Mutations in a nanobody designed against Atg8

The target is autophagy-related protein 8 (Atg8), a ubiquitin-like protein of eukaryotic autophagy. Its site combines a strand, a neighbouring helix and the loops around them.

Target sequence: MRSKFKDEHPFEKRKAEAERIRQKYNDRIPVICEKVEKSDIATIDKKKYLVPADLTVGQFVYVIRKRIKLSPEKAIFIFVDEVLPPTAALMSSIYEEHKDEDGFLYITYSGENTFGEAL

Starting nanobody sequence: QVQLVESGGGLVQPGGSLRLSCAASGITIRDYFMGWYRQAPGKQRELVARSTSDGNTYYADSVKGRFTISRDNDKSTVYLQMNSLKPEDTAVYYCNIIDPKYKGGFLEQSWGQGTQVTVSS

Predicted starting complex, target first:
């Protein structure tokens, strides 16, 4: 599944932007967050986030829930490289392991806990 | 405008306890991330504890089991209970707030002025 952000912005522009962010905000992680295409969960309007490096994955999920106004009883799952990251992991740790060649961390979210499965 | 006022710092002997308070004005803290950071002289500011209203918490390894973050939503106040204090805990402690619902991708943080904690014999 190709990121819409990658489709809309050339690689060199994305790389330059990620480098600029990291140089200006060394305590922030540049994140692209997009919905899994086939999920019927609400689509987030804002894709690009500069998150504190000491935010946990679980705390970032909370941010996404609030931005899409997801009801407390509804599930949301996030994926990095098509797998569920540990909720207790720091975003900085996920970034170092999974950052893209362009310097952004790409995250997808879904209402289902299986990446790419039709529902 | 959010204003954060810390209190409860002071001088304490090793092994002692302190309870820090952070009163937030201009908001109710129910859905906010509330956190405590500290900065010792010559060091970078570091996260000590963070809380969301859903019970999710984070503690730095150096304080786990000794420090407890808690909140009182009705009073818009967050606390840091610090037990078994060590000289290494000496720092200025800052209250921090993040609004996870605020629009924009830059997750804005607000900071208090800080309260000094000194642990020495």
């Amino acid at each position: 599944m190709r990121s819409k952000f990658k489709d809309e912005h050339p690689f060199e522009k994305r790389k330059a932007e990620a480098e600029r962010i990291r140089q200006k905000y060394n305590d922030r992680i540049p994140v692209i967050c997009e919905k899994v295409e086939k999920s019927d969960i609400a689509t987030i309007d804002k894709k690009k986030y500069l998150v504190p490096a000491d935010l946990t994955v679980g705390q970032f999920v909370y941010v996404i829930r609030k931005r899409i106004k997801l009801s407390p009883e509804k599930a949301i799952f996030i994926f990095v490289d098509e797998v569920l990251p540990p909720t207790a992991a720091l975003m900085s740790s996920i970034y170092e392991e999974h950052k893209d060649e362009d310097g952004f961390l790409y995250i997808t979210y879904s209402g289902e806990n299986t990446f790419g499965e039709a529902l | 405008q959010v204003q954060l006022v810390e209190s409860g710092g002071g001088l304490v002997q090793p092994g002692g306890s302190l309870r820090l308070s952070c009163a937030a004005s201009g908001i109710t803290i129910r859905d906010y991330f509330m956190g405590w950071y500290r900065q010792a002289p010559g060091k970078q500011r570091e996260l000590v504890a963070r809380s969301t209203s859903d019970g999710n918490t984070y503690y730095a390894d150096s304080v786990k089991g000794r420090f407890t973050i808690s909140r009182d939503n009705d009073k818009s106040t967050v606390y840091l209970q610090m037990n078994s204090l060590k000289p290494e805990d000496t720092a200025v402690y800052y209250c921090n707030i993040i609004d996870p619902k605020y629009k924009g991708g830059f997750l804005e943080q607000s900071w208090g002025q800080g309260t000094q904690v000194t642990v020495s014999s």

Numbering runs sequentially along each chain, without an antibody numbering scheme. All structures and binding outcomes here are computed, not measured.

In the starting model, the binder's CDR3 lies along target L50 to P52 and reaches target R28 and R67. CDR1 and CDR2 face the target helix bearing Q59, Y62 and V63, while binder Y37, L47 and R50 surround target D54. This design is the initial lead, and each candidate makes one mutation in the current lead.

The first candidate, P100N, replaces a CDR3 proline resting against target Y62 and V63. With it in place, the target is predicted to be engaged about as well as before. The asparagine keeps V63 and hydrogen-bonds to target R67, perhaps offsetting the loss of Y62 and of a backbone bond between binder L107 and target L50. The lead is unchanged.

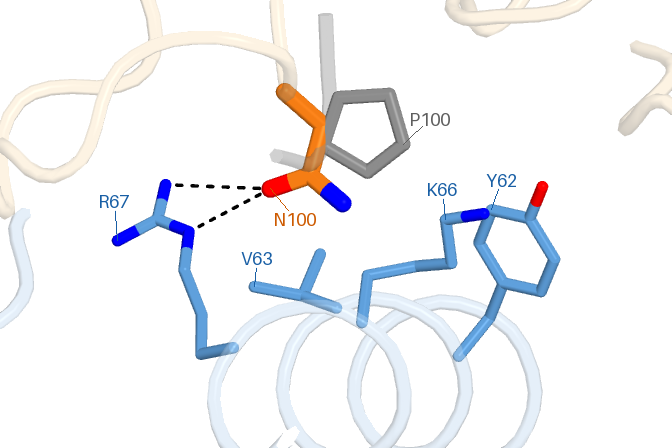
P100N near target Y62, V63, K66 and R67, with the old side chain gray, the new one orange and target residues blue. Dashes in these pictures mark polar contacts in a single prediction; the text goes by what most predictions agree on, which may be fewer bonds.

F33Y adds a hydroxyl to a CDR1 ring that contacts target L55, Q59, Y62 and V63. Following this mutation, the binder is expected to bind far less tightly. The complex cannot be placed with confidence, so any explanation is tentative, but the site may lack room for a polar tip.

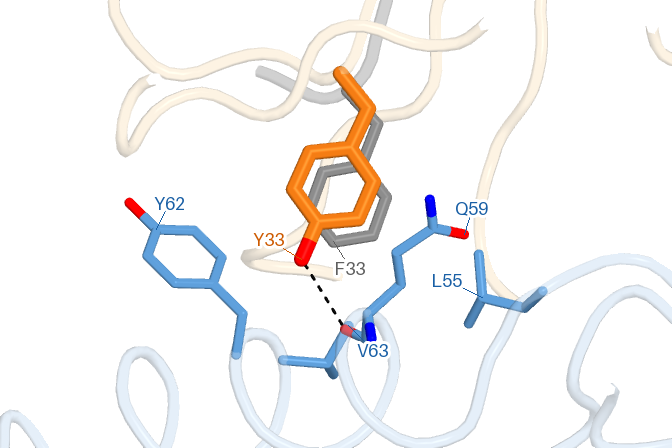
F33Y with target L55, Q59, Y62 and V63.

D31N removes the charge from a CDR1 residue that only grazes target Y62 and K66. In this variant, the modelled interaction is roughly preserved. The asparagine finds no consistent partner and some CDR3 contacts lapse, but the aspartate apparently contributes little in this lead.

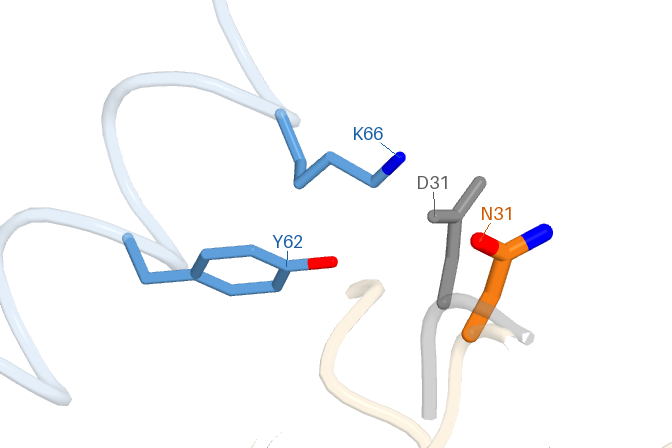
D31N with target Y62 and K66.

K101G removes a CDR3 side chain lying against target K66. With glycine in place, predicted engagement is better than in the current lead. The glycine merely brushes target K66 and R67, and binder F33 and R50 lose some packing, so added contact does not explain the gain. Removing a positive charge beside two basic target residues may help, as may a freer backbone. K101G is carried forward.

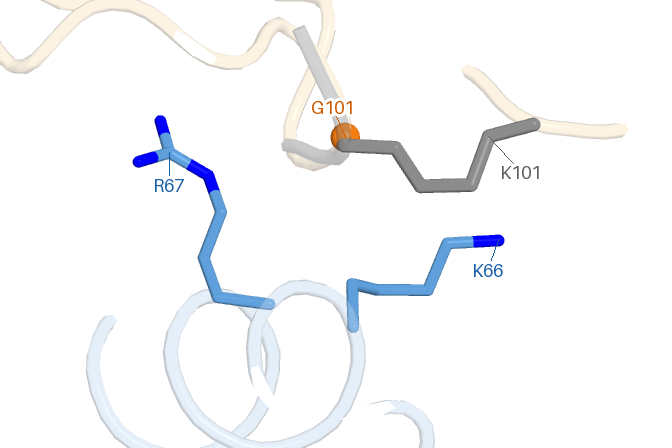
K101G with target K66 and R67.

G105K puts a side chain on a CDR3 glycine whose backbone hydrogen-bonds to that of target L50. The binder is now expected to bind less tightly. The lysine holds no stable contact, binder Y102 and G104 lose their backbone bonds to target R67, and binder F106 shifts from target Y25 toward Y49 and V63. The loop probably depends on glycine's small size or flexibility to lie along the strand.

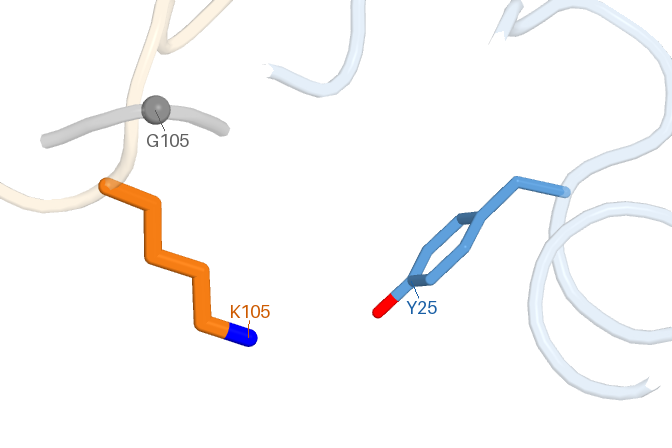
G105K near target Y25, with the old binder superposed on the new pose.

F33L substitutes a smaller, aliphatic side chain for the ring, which in the current lead touches target L55, Q59 and Y62. In this variant, the modelled interaction is strengthened. Leucine retains Q59 and Y62, while binder D31 gains a salt bridge to target K66 and a backbone hydrogen bond to target Y62. Together with F33Y, this suggests that a compact hydrophobe lets CDR1 settle against the helix. F33L joins K101G in the lead.

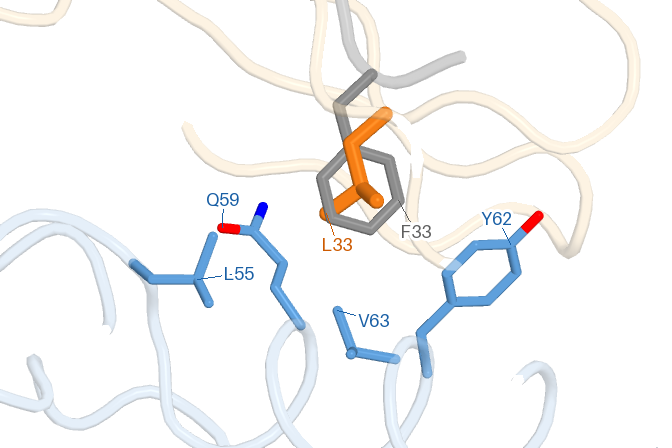
F33L with target L55, Q59, Y62 and V63.

L107Y alters a CDR3 leucine nestled against target V51, P52 and V63, its backbone bonded to target R28. With tyrosine in place, the target is predicted to be engaged less well. The ring reaches target Y49 and hydrogen-bonds to R67, but gives up V51, and binder G104 loses its own bond to R67. This hydrophobic patch seems to fit leucine better than a long, polar-tipped ring.

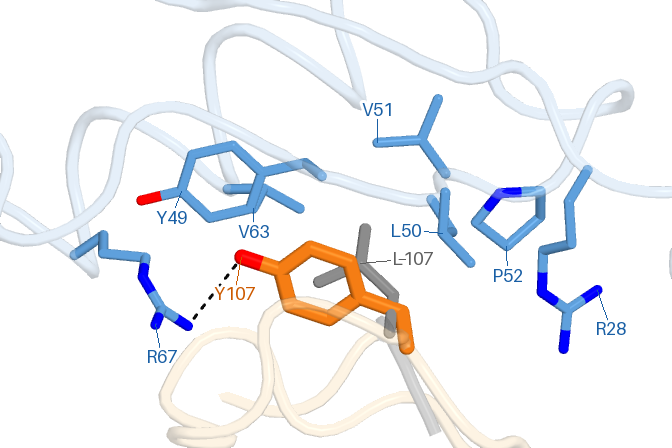
L107Y with target R28, Y49, L50, V51, P52, V63 and R67.

T52R lengthens a small CDR2 residue adjoining target Y62. Following this mutation, much weaker binding is expected. Arginine hydrogen-bonds to the backbone of target G58 and contacts Q59 and Y62, yet binder D31 and D54 lose their contacts with Y62. Its bulk probably disturbs the surrounding fit.

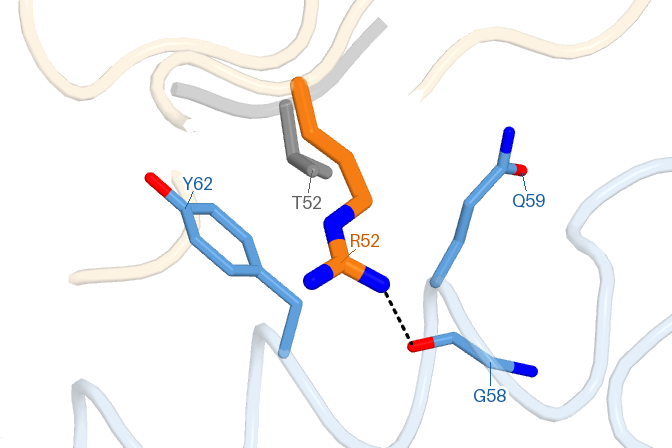
T52R with target G58, Q59 and Y62.

D31E extends the aspartate that now pairs with target K66 and bonds through its backbone to target Y62. The modelled interaction is essentially preserved. Glutamate keeps both bonds, suggesting that either acid can reach the lysine, and the lead retains D31.

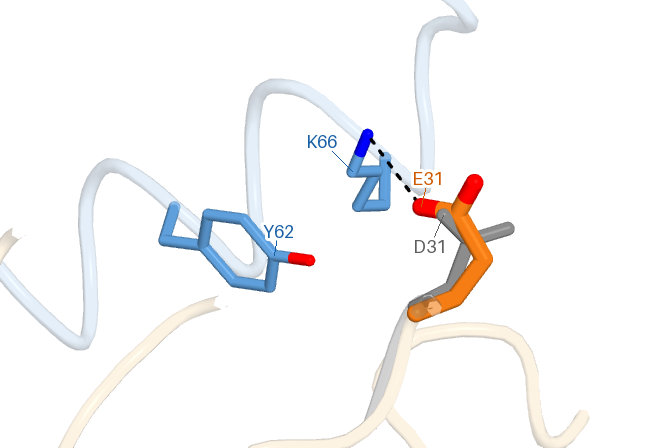
D31E with target Y62 and K66.

Y32R replaces a CDR1 tyrosine in marginal contact with target Y62. With arginine in place, predicted engagement matches the current lead. The new side chain is equally peripheral, which may explain the tolerance, although binder D31 loses its backbone bond to Y62.

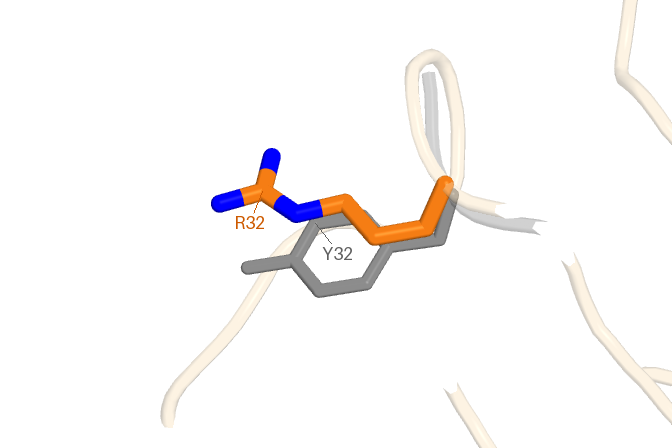
Y32R, with no target residue close enough to draw.

R30L makes another CDR1 residue at the fringe of target Y62 hydrophobic. This binder is expected to bind about as tightly as the current lead. Leucine remains just as remote, so the chemistry here probably matters little to the interface.

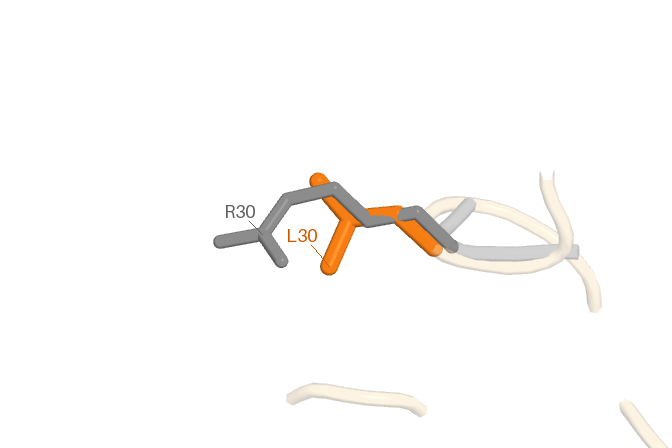
R30L, with no target residue near enough to show.

L107Q places a polar amide at the leucine covering target V51, P52 and V63. In this variant, the modelled interaction is weakened. Glutamine leaves that patch for target Y25 and L50, binder F106 moves onto target Y49, V51 and P52, and binder G104 and G105 lose their backbone bonds to the target. As with tyrosine, a new hydrogen bond apparently cannot make up for leucine's fit.

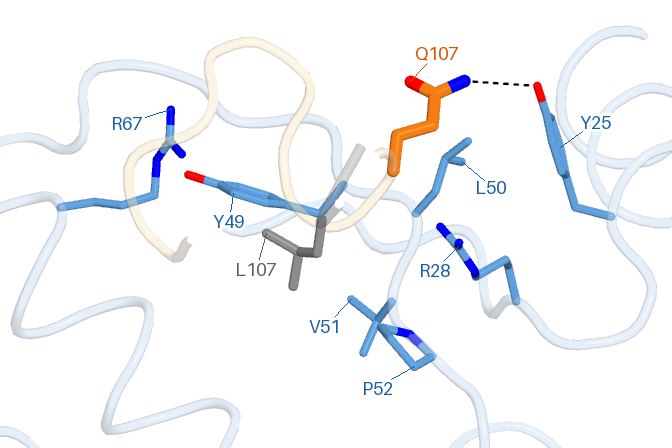
L107Q with target Y25, R28, Y49, L50, V51, P52 and R67.

S53T adds a methyl group to a CDR2 serine that hydrogen-bonds to target Y62. With it in place, the target is predicted to be engaged about equally well. Threonine only skims Y62, suggesting that the bond is dispensable.

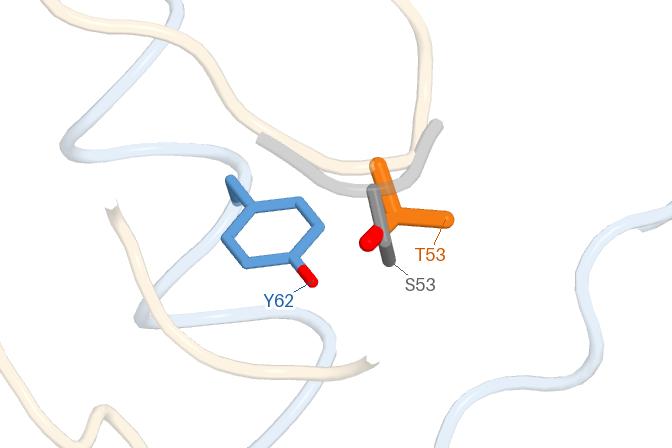
S53T with target Y62.

R50K alters a CDR2 arginine that forms a salt bridge with target D54, hydrogen-bonds to that residue's backbone and to target Q59, and lies against target L55. Following this mutation, the binder is expected to bind far less tightly. Lysine keeps the salt bridge and still touches Q59, but loses those hydrogen bonds and L55. Charge alone seems insufficient, since the broad guanidinium group can donate to several partners at once.

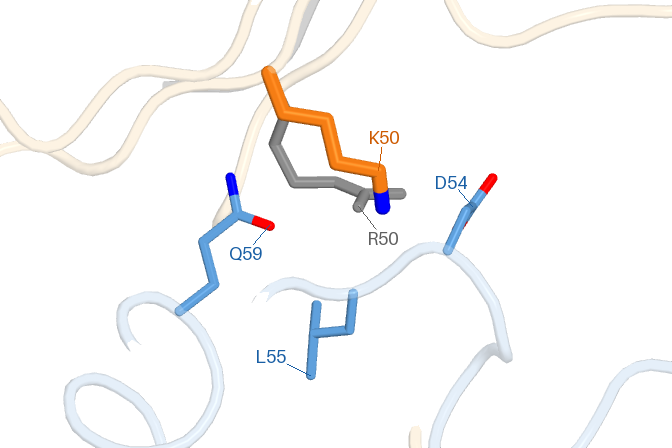
R50K with target D54, L55 and Q59.

S53E introduces an acid at the serine bonded to target Y62. The modelled interaction is largely preserved. Glutamate makes only glancing contact with Y62, and binder R50 loses its bond to target Q59. Like threonine, it points to a permissive position.

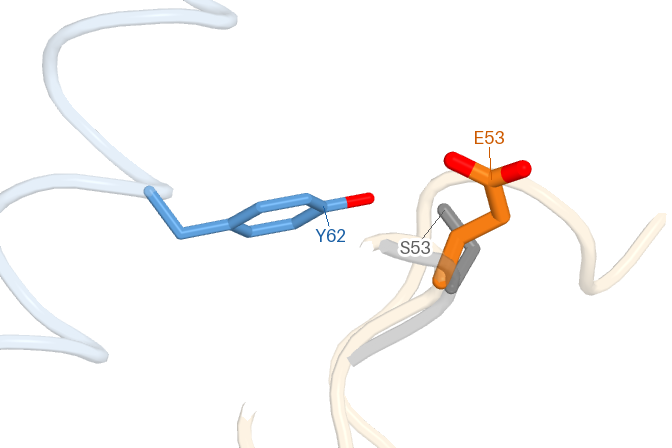
S53E with target Y62.

T52Y puts an aromatic ring in place of the threonine beside target Y62. With it in place, predicted engagement is far worse than in the current lead. No reliable binding geometry emerges, so the contacts cannot explain the result, though the similar outcome with arginine suggests that space is limited.

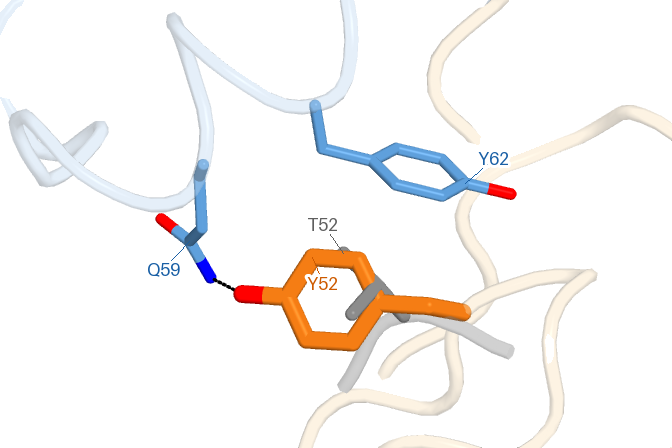
T52Y with target Q59 and Y62.

Y58F removes the hydroxyl from a CDR2 ring lying on target T56 and L90. This binder is expected to bind about as tightly as the current lead. Phenylalanine keeps both contacts, so the ring probably does the work. The lead retains tyrosine.

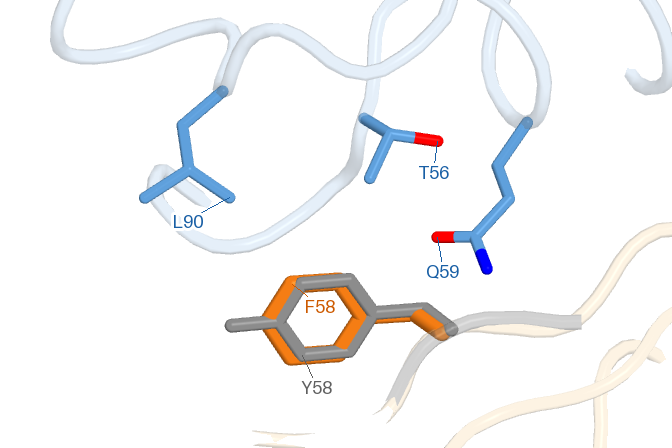
Y58F with target T56, Q59 and L90.

The best design overall carries F33L and K101G. It is predicted to bind better than the starting nanobody, with moderate confidence in the modelled interface.

Final sequence: QVQLVESGGGLVQPGGSLRLSCAASGITIRDYLMGWYRQAPGKQRELVARSTSDGNTYYADSVKGRFTISRDNDKSTVYLQMNSLKPEDTAVYYCNIIDPGYKGGFLEQSWGQGTQVTVSS

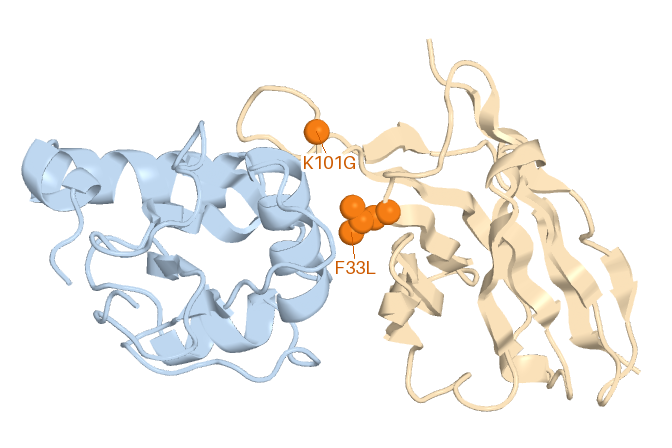
The final complex, with the target pale blue, the binder pale orange and the side chains that differ from the start as orange spheres.

The predictions favor a binder that holds target D54 and Q59 with arginine at position 50, covers target V51, P52 and V63 with leucine at 107, and keeps glycine at 105 for backbone pairing with target L50. Against the target helix, they favor leucine over an aromatic ring at binder position 33, a small residue such as threonine at 52, and glycine over lysine at 101, near target K66 and R67. Either acid at binder position 31 can pair with K66, and either tyrosine or phenylalanine at 58 covers target T56 and L90. Binder positions 30, 32, 53 and 100 tolerate the substitutions tried, without predicted gain. The changes to avoid are bulk at 52, tyrosine at 33, lysine at 50 or 105, and trading the close hydrophobic fit at 107 for a new hydrogen bond.